# Editing a nanobody against bacterial ribosomal protein bS6

The target, small ribosomal subunit protein bS6: MKDFYYETMYILRADLTEEQVEQAIAKYQTLLTEAGAEVQDTQHRGKRRLAYLINKQREGIYVQINYTGDGSQIAPLERALRLSEEVLRFLTVKQEVRPPAPVAVEA

The starting binder, a nanobody: QLQLVESGGGLVQAGGSLRLSCTASGSAWEMGWFRQGPGKEREFVAVIETISGITYYVDSVKGRFTISRDNAKNTLYLQMNSLKSEDTAVYYCAARLGIESPFAYWGKGTRVTVSS

In silico complex, binder last:
């Protein structure tokens, strides 16, 4: 069965605590793995200014998750993101090739 | 290269209505309307995600303005009802290609003047 590479960006409310952000990240990783996806990477991209105000938020916490699957994982992930009060926006993109691994910034 | 052309601006009395149109030359992930009043910074008015149809509005226009899109004509609309003098502005159509992208594509704007 052929697997495809996916990238989902979701934006969390900026008023979440660090613990709440960690819980949200774990929730969506677990949802994907329980649906049969293999999570390749999760990137906390930091707090950024939104292009416009959403629910009185000027900022959001951007999280990117990269995973592989047969596509059956997308609908349940996006349904969970859509229903979640902590998630402001999301977008999933299907990739034809695996993106290169991030280069570690070393001290 | 995504090009955006607005139309439908004009002079209208308070309480009246106008419909703005924006024709796009290509596809975008999100399209919307921003406005700049005299001596003010440009502000967000309304957006629509082009595939899902989900919309967002600034609070000051909720219930009065409606954003919509005709996919067959690749045209974005803003129906403005119950207009107020504070709605006076140049209205800009804008588009962006993705959730991480800024609004990088802008029309030249169409002027709306609401008289009392």
């Amino acid at each position: 069965m052929k697997d495809f590479y996916y990238e989902t960006m979701y934006i969390l409310r900026a008023d979440l605590t660090e613990e709440q952000v960690e819980q949200a990240i774990a929730k969506y990783q677990t949802l994907l793995t329980e649906a049969g996806a293999e999570v390749q990477d999760t990137q906390h991209r930091g707090k950024r200014r939104l292009a416009y105000l959403i629910n009185k938020q000027r900022e959001g916490i951007y999280v990117q998750i990269n995973y592989t699957g047969d596509g059956s994982q997308i609908a349940p992930l996006e349904r969970a993101l859509r229903l979640s009060e902590e998630v402001l926006r999301f977008l999933t993109v299907k990739q034809e090739v695996r993106p290169p691994a991030p280069v570690a910034v070393e001290a | 290269q995504l090009q955006l052309v607005e139309s439908g601006g004009g002079l209208v009395q308070a309480g009246g209505s106008l419909r703005l149109s924006c024709t796009a030359s290509g596809s975008a992930w999100e399209m919307g309307w921003f406005r700049q009043g005299p001596g003010k910074e440009r502000e967000f008015v309304a957006v629509i995600e082009t595939i899902s149809g989900i919309t967002y509005y600034v609070d000051s226009v909720k219930g009065r303005f409606t954003i919509s899109r005709d996919n067959a004509k690749n045209t974005l609309y803003l129906q403005m009802n119950s207009l107020k003098s504070e709605d006076t502005a140049v209205y800009y159509c804008a588009a962006r290609l993705g959730i991480e992208s800024p609004f990088a594509y802008w029309g030249k704007g169409t002027r709306v003047t609401v008289s009392s």

The site spans target strands bearing M9, Y10, I11, R45, R48, Y62, R89, F90 and L91, plus loop residues A51 to I54. It mixes hydrophobic side chains with positively charged arginines. Numbering runs sequentially along each chain, without an antibody scheme.

All structures and binding outcomes here are computed, not measured. Each trial edits the current lead, meaning the best design so far.

## A28->S, W29->Y, E30->D and E100->F

Does this variant gain or lose affinity for the target?

It is predicted to lose a great deal and is dropped. Beforehand, binder W29 rests against target R89 and L91, while binder E30 and E100 form salt bridges with target arginines. The variant yields no reliable complex, so the cause is unresolved.

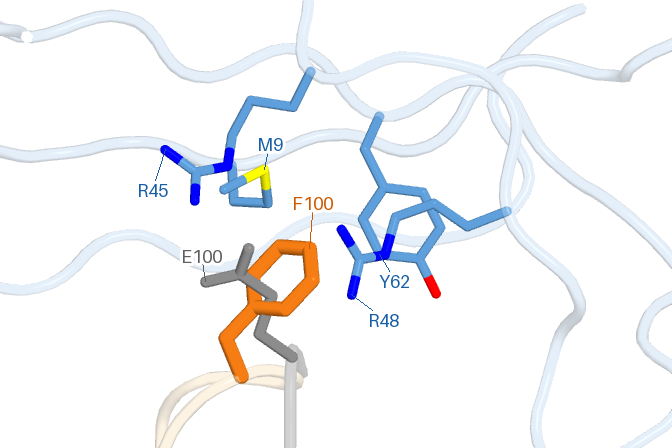
E100->F near target M9, R45, R48 and Y62, with the old side chain gray, the new orange and target residues blue. These views use one predicted model apiece and draw its polar contacts as dashes; the text counts only contacts that most of the models share.

## W29->Y and I99->F

Does this pair leave less affinity than the current lead has?

No, predicted affinity rises, and both edits are carried forward. Binder F99 keeps the isoleucine's contacts with target M9, I11, R89, F90 and L91 and adds Y62. Binder Y29 retains target L91 but loses R89, and binder E30 and E49 lose their salt bridges to that arginine. The ring at 99 may fill the hydrophobic patch better, though this trial cannot separate the edits.

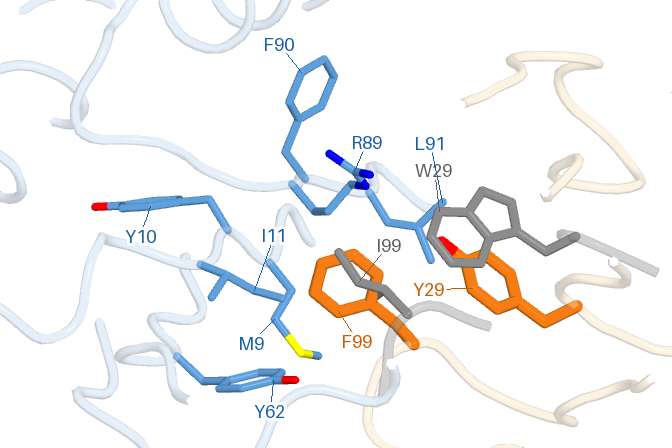
I99->F and W29->Y beside target M9, I11, Y62 and L91.

## A28->S, G98->T, F99->L and E100->L

Do these edits leave the target bound more firmly?

No, less firmly in the prediction, so the current lead stays. Binder L99 misses target Y62, and binder L100 cannot keep the salt bridges to target R45 and R48. Binder T98 only grazes target L91, while binder S28 makes no lasting contact. No single edit can be blamed.

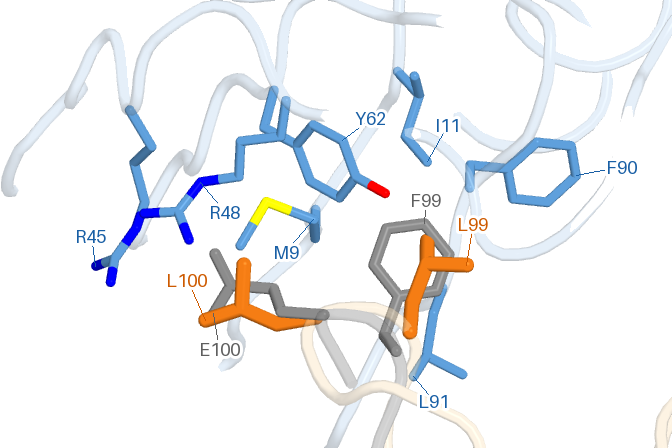
F99->L and E100->L with target M9, R45, R48 and Y62.

## E30->R, E49->Q, F99->Q and E100->R

Is it true that this set would impair recognition?

Yes, modelled recognition suffers severely, with no dependable pose, and the set is discarded. It removes three acids and adds two arginines opposite an arginine-rich site, while making binder position 99 polar. Charge repulsion and lost hydrophobic packing are both plausible causes.

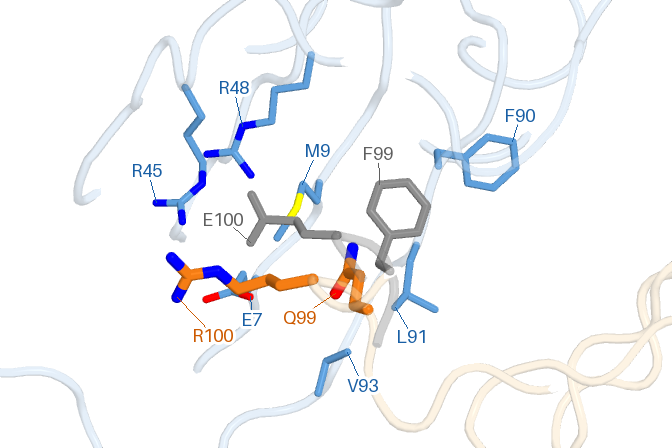
F99->Q and E100->R laid onto the earlier pose, near target M9, R45, R48 and L91.

## Y56->Q

What does Y56->Q do to the interaction?

It loosens the predicted interaction, so the tyrosine stays. Binder Y56 lies against target R89, whereas the glutamine merely brushes target Y52, L88 and R89. Binder E30 and E49 regain salt bridges to R89, but binder R96 also nears its positive charge. In this setting, the glutamine apparently fails to replace the ring's packing.

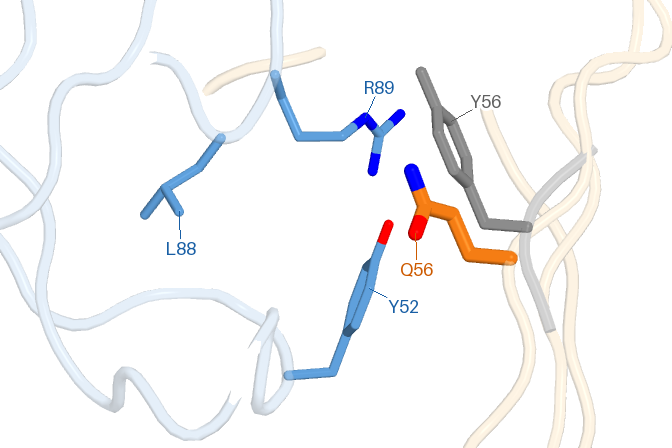
Y56->Q beside target Y52, L88 and R89.

## V47->L, E49->D, Y56->R and S101->A

How would binding shift with these four edits?

It is expected to weaken sharply, and none is kept. In the current lead, binder V47 meets target Y52 and binder Y56 meets target R89. An arginine at 56 might repel R89, but without a trustworthy pose or separate edits, that is conjecture.

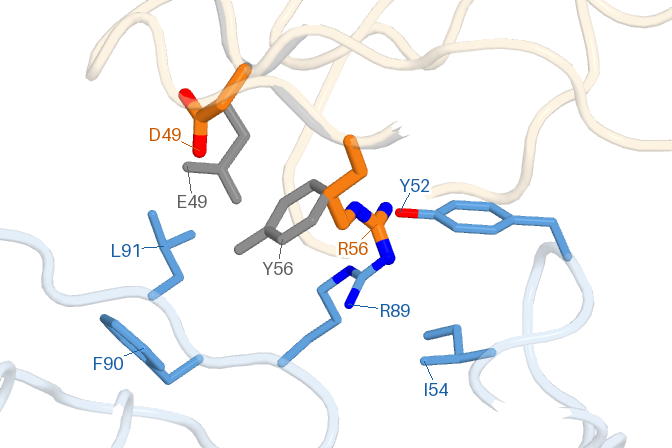
Y56->R and E49->D laid onto the earlier pose, near target Y52, I54 and R89.

## F99->L

Does F99->L alone gain or lose affinity?

It loses predicted affinity, and F99 stays. The leucine reaches the same target residues except Y62, which binder E100 also stops touching. A new hydrogen bond and salt bridge to target R89 do not compensate. This isolated edit suggests that the phenyl ring's reach across the patch matters.

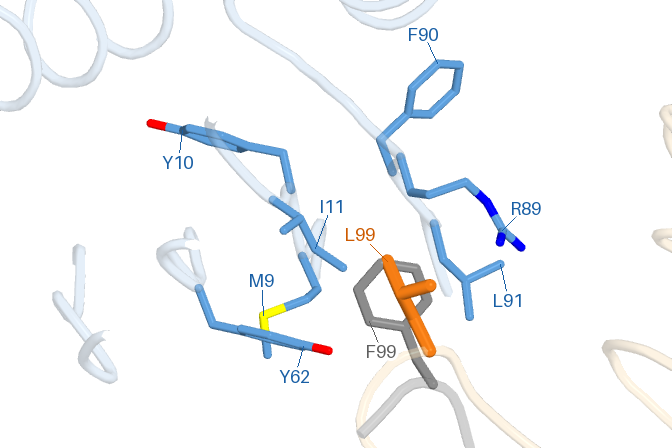
F99->L among target M9, I11, Y62, F90 and L91.

## E49->M

Does the E49->M variant retain less affinity than the current lead?

Yes, far less by computation, and it is set aside. Binder E49 has no steady target contact in the current lead, yet the methionine variant cannot be placed reliably. The contacts do not explain this result.

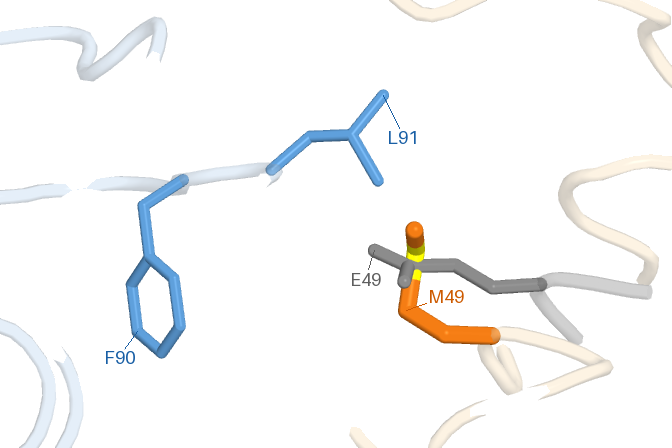
E49->M with target F90 and L91.

## Y29->I, V47->I, Y56->Q and F103->V

Is the target held more firmly after these edits?

No, much less firmly in the model, which finds no convincing pose, so the current lead stands. Three binder rings disappear: Y29 from target L91, Y56 from target R89, and F103 from target A51 and Y52. Their combined loss may remove too much packing surface.

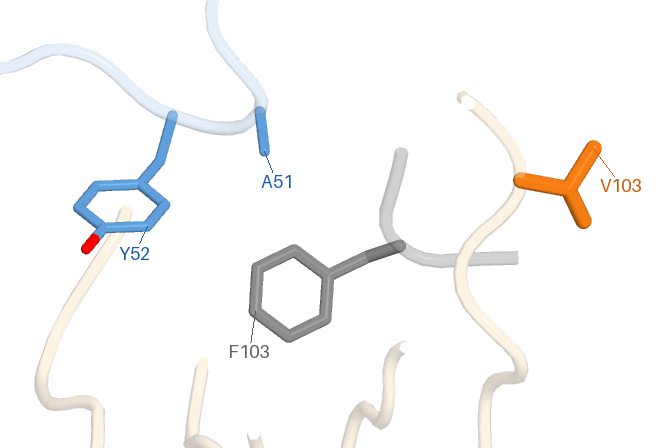
F103->V laid onto the earlier pose, beside target A51 and Y52.

## I54->R, G98->S, E100->I and A104->N

Would this combination impair recognition?

No, predicted recognition improves, and all four edits enter the current lead. Binder position 54, previously out of steady contact, now presses against target F90 and hydrogen-bonds to its backbone. Binder I100 still touches target M9 and Y62 but gives up the salt bridges to R45 and R48, which therefore seem dispensable here. Binder S98 and N104 make no lasting contacts. The new arginine is a plausible contributor, though the edits arrive together.

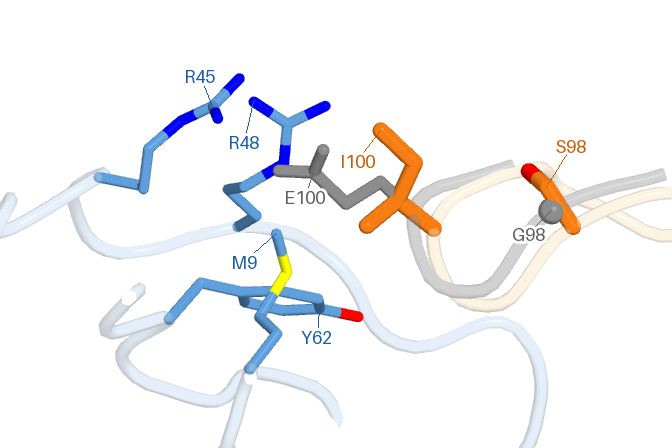
E100->I and G98->S near target M9, R45, R48 and Y62.

## I100->W and F103->W

What do these two tryptophans do to the interaction?

They loosen it greatly in the prediction and are dropped. Binder I100 sits against target M9 and Y62, and binder F103 against target A51 and Y52. Bulkier rings may overcrowd either spot, but there is no reliable structure to check.

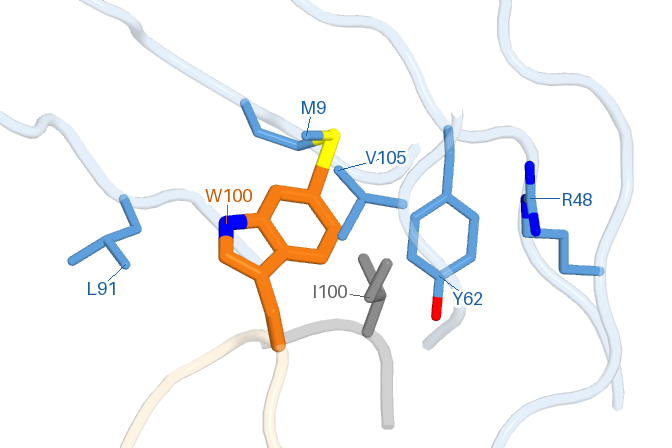
I100->W with target M9, R48, Y62 and L91.

## Y56->D and S101->I

How would binding shift if the binder took on this pair?

Computed binding weakens greatly, so neither edit stays. Binder D56 touches target Y52 and forms a salt bridge with target R89. However, binder R54 leaves target F90 for the like-charged R89, and binder positions 96 and 101 lose touch with target A51. The new salt bridge apparently cannot offset the rearrangement.

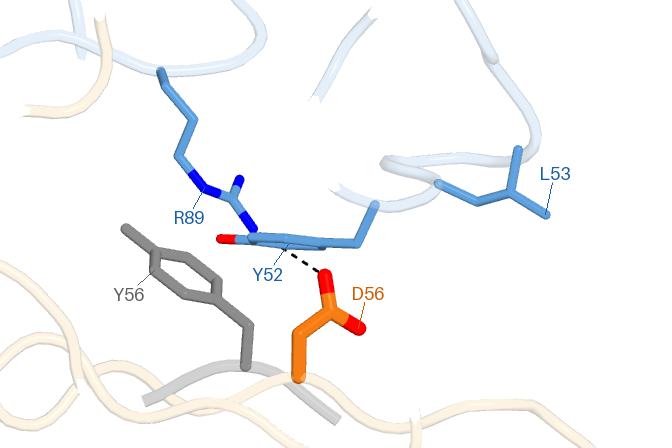
Y56->D beside target Y52, L53 and R89.

## S101->T

Does S101->T gain or lose affinity?

It loses modelled affinity, and the serine remains. Binder S101 lightly touches target A51. The threonine does not, and binder R54 also stops packing against target F90. The extra methyl group may nudge the binder out of position.

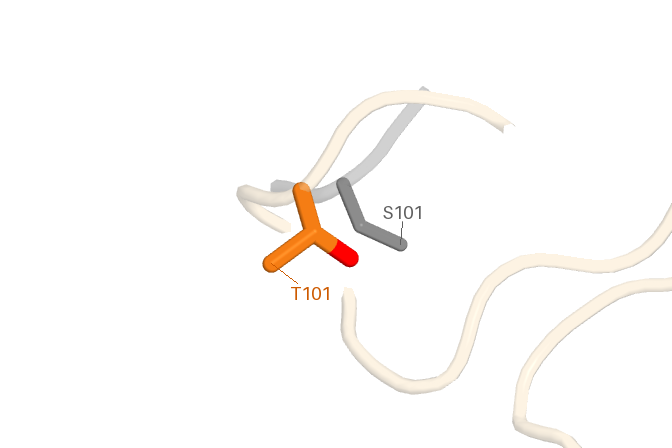
S101->T, with no target residue close enough to draw.

## Y56->Q alongside R54

Does Y56->Q, made in the current lead, leave less affinity?

No, predicted affinity increases, and the edit is kept. Where the tyrosine leans on target R89, binder Q56 hydrogen-bonds to R89 and to the target L53 backbone, and rests on target Y52. Binder R54 trades target F90 for a hydrogen bond to Y52 and packing against R89, despite their like charges. The same edit loses ground earlier, so its value appears to depend on the intervening edits, perhaps I54->R.

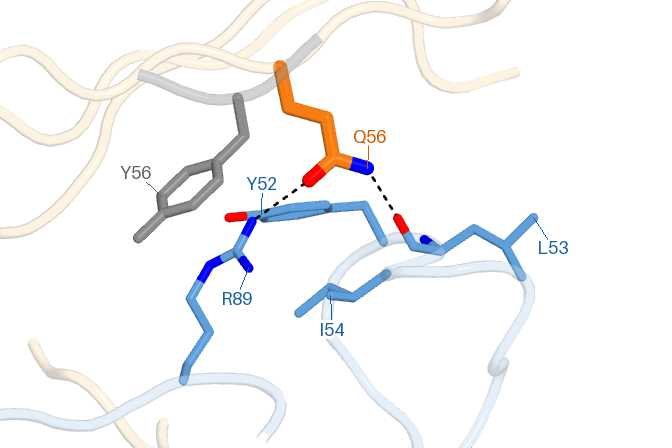
Y56->Q with target Y52, L53, I54 and R89.

## R54->L

Does R54->L leave the target bound more firmly?

No, far less firmly by prediction, so the arginine stays. The leucine loses the contacts with target Y52 and R89, and binder Q56 loses both its hydrogen bonds. Although binder E30 and E49 regain salt bridges to R89, the result suggests that binder R54 and Q56 work as a pair.

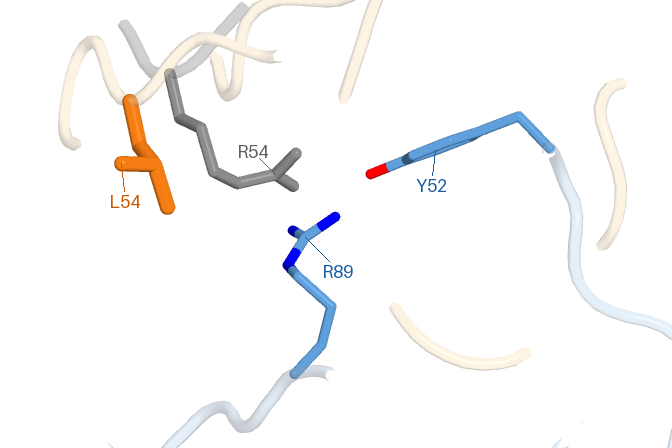
R54->L near target Y52 and R89.

## R96->I

Is it true that R96->I would impair recognition?

Yes, computed recognition deteriorates badly, with no credible pose, and the edit is rejected. Binder R96 lies against target A51. A shorter, branched isoleucine may miss that contact or distort the binder loop carrying F99.

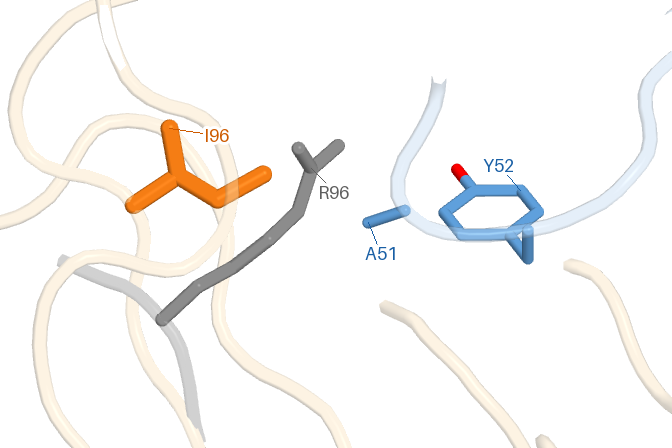
R96->I beside target A51 and Y52.

## What does this target want from a binder?

The best design overall: QLQLVESGGGLVQAGGSLRLSCTASGSAYEMGWFRQGPGKEREFVAVIETISGRTQYVDSVKGRFTISRDNAKNTLYLQMNSLKSEDTAVYYCAARLSFISPFNYWGKGTRVTVSS

It carries W29->Y, I54->R, Y56->Q, G98->S, I99->F, E100->I and A104->N. Its interface is confidently modelled, and its predicted binding is far better than the starting design's.

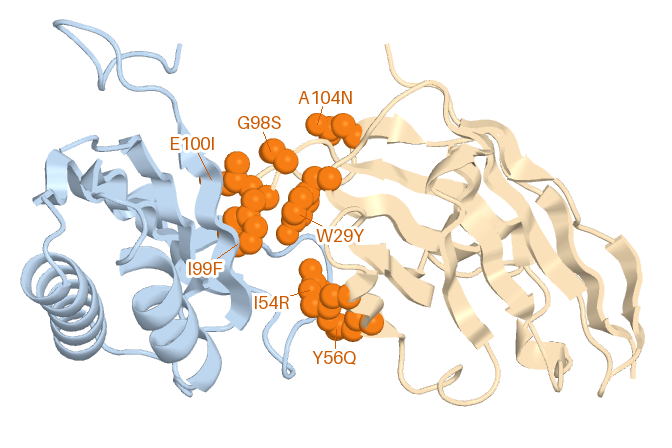
The final complex, target pale blue and binder pale orange, with changed side chains as orange spheres.

On the target's strands, the predictions favor hydrophobic coverage: phenylalanine at binder 99 spanning target M9, I11, Y62 and R89 to L91, flanked by binder Y29 and I100. Position 100 need not be acidic, despite the nearby target arginines.

At the target's loop, they favor surrounding Y52 with hydrophobic binder F44, V47 and F103 and hydrogen-bonding E30, while binder R96 meets target A51. Long polar side chains, binder R54 and Q56 together, link this loop to target R89.

The predictions disfavor leucine at binder 54 or 99, methionine at 49, isoleucine at 96 and threonine at 101. Combined edits also caution against swapping acids for arginines, removing several aromatic rings, or placing tryptophans at both 100 and 103.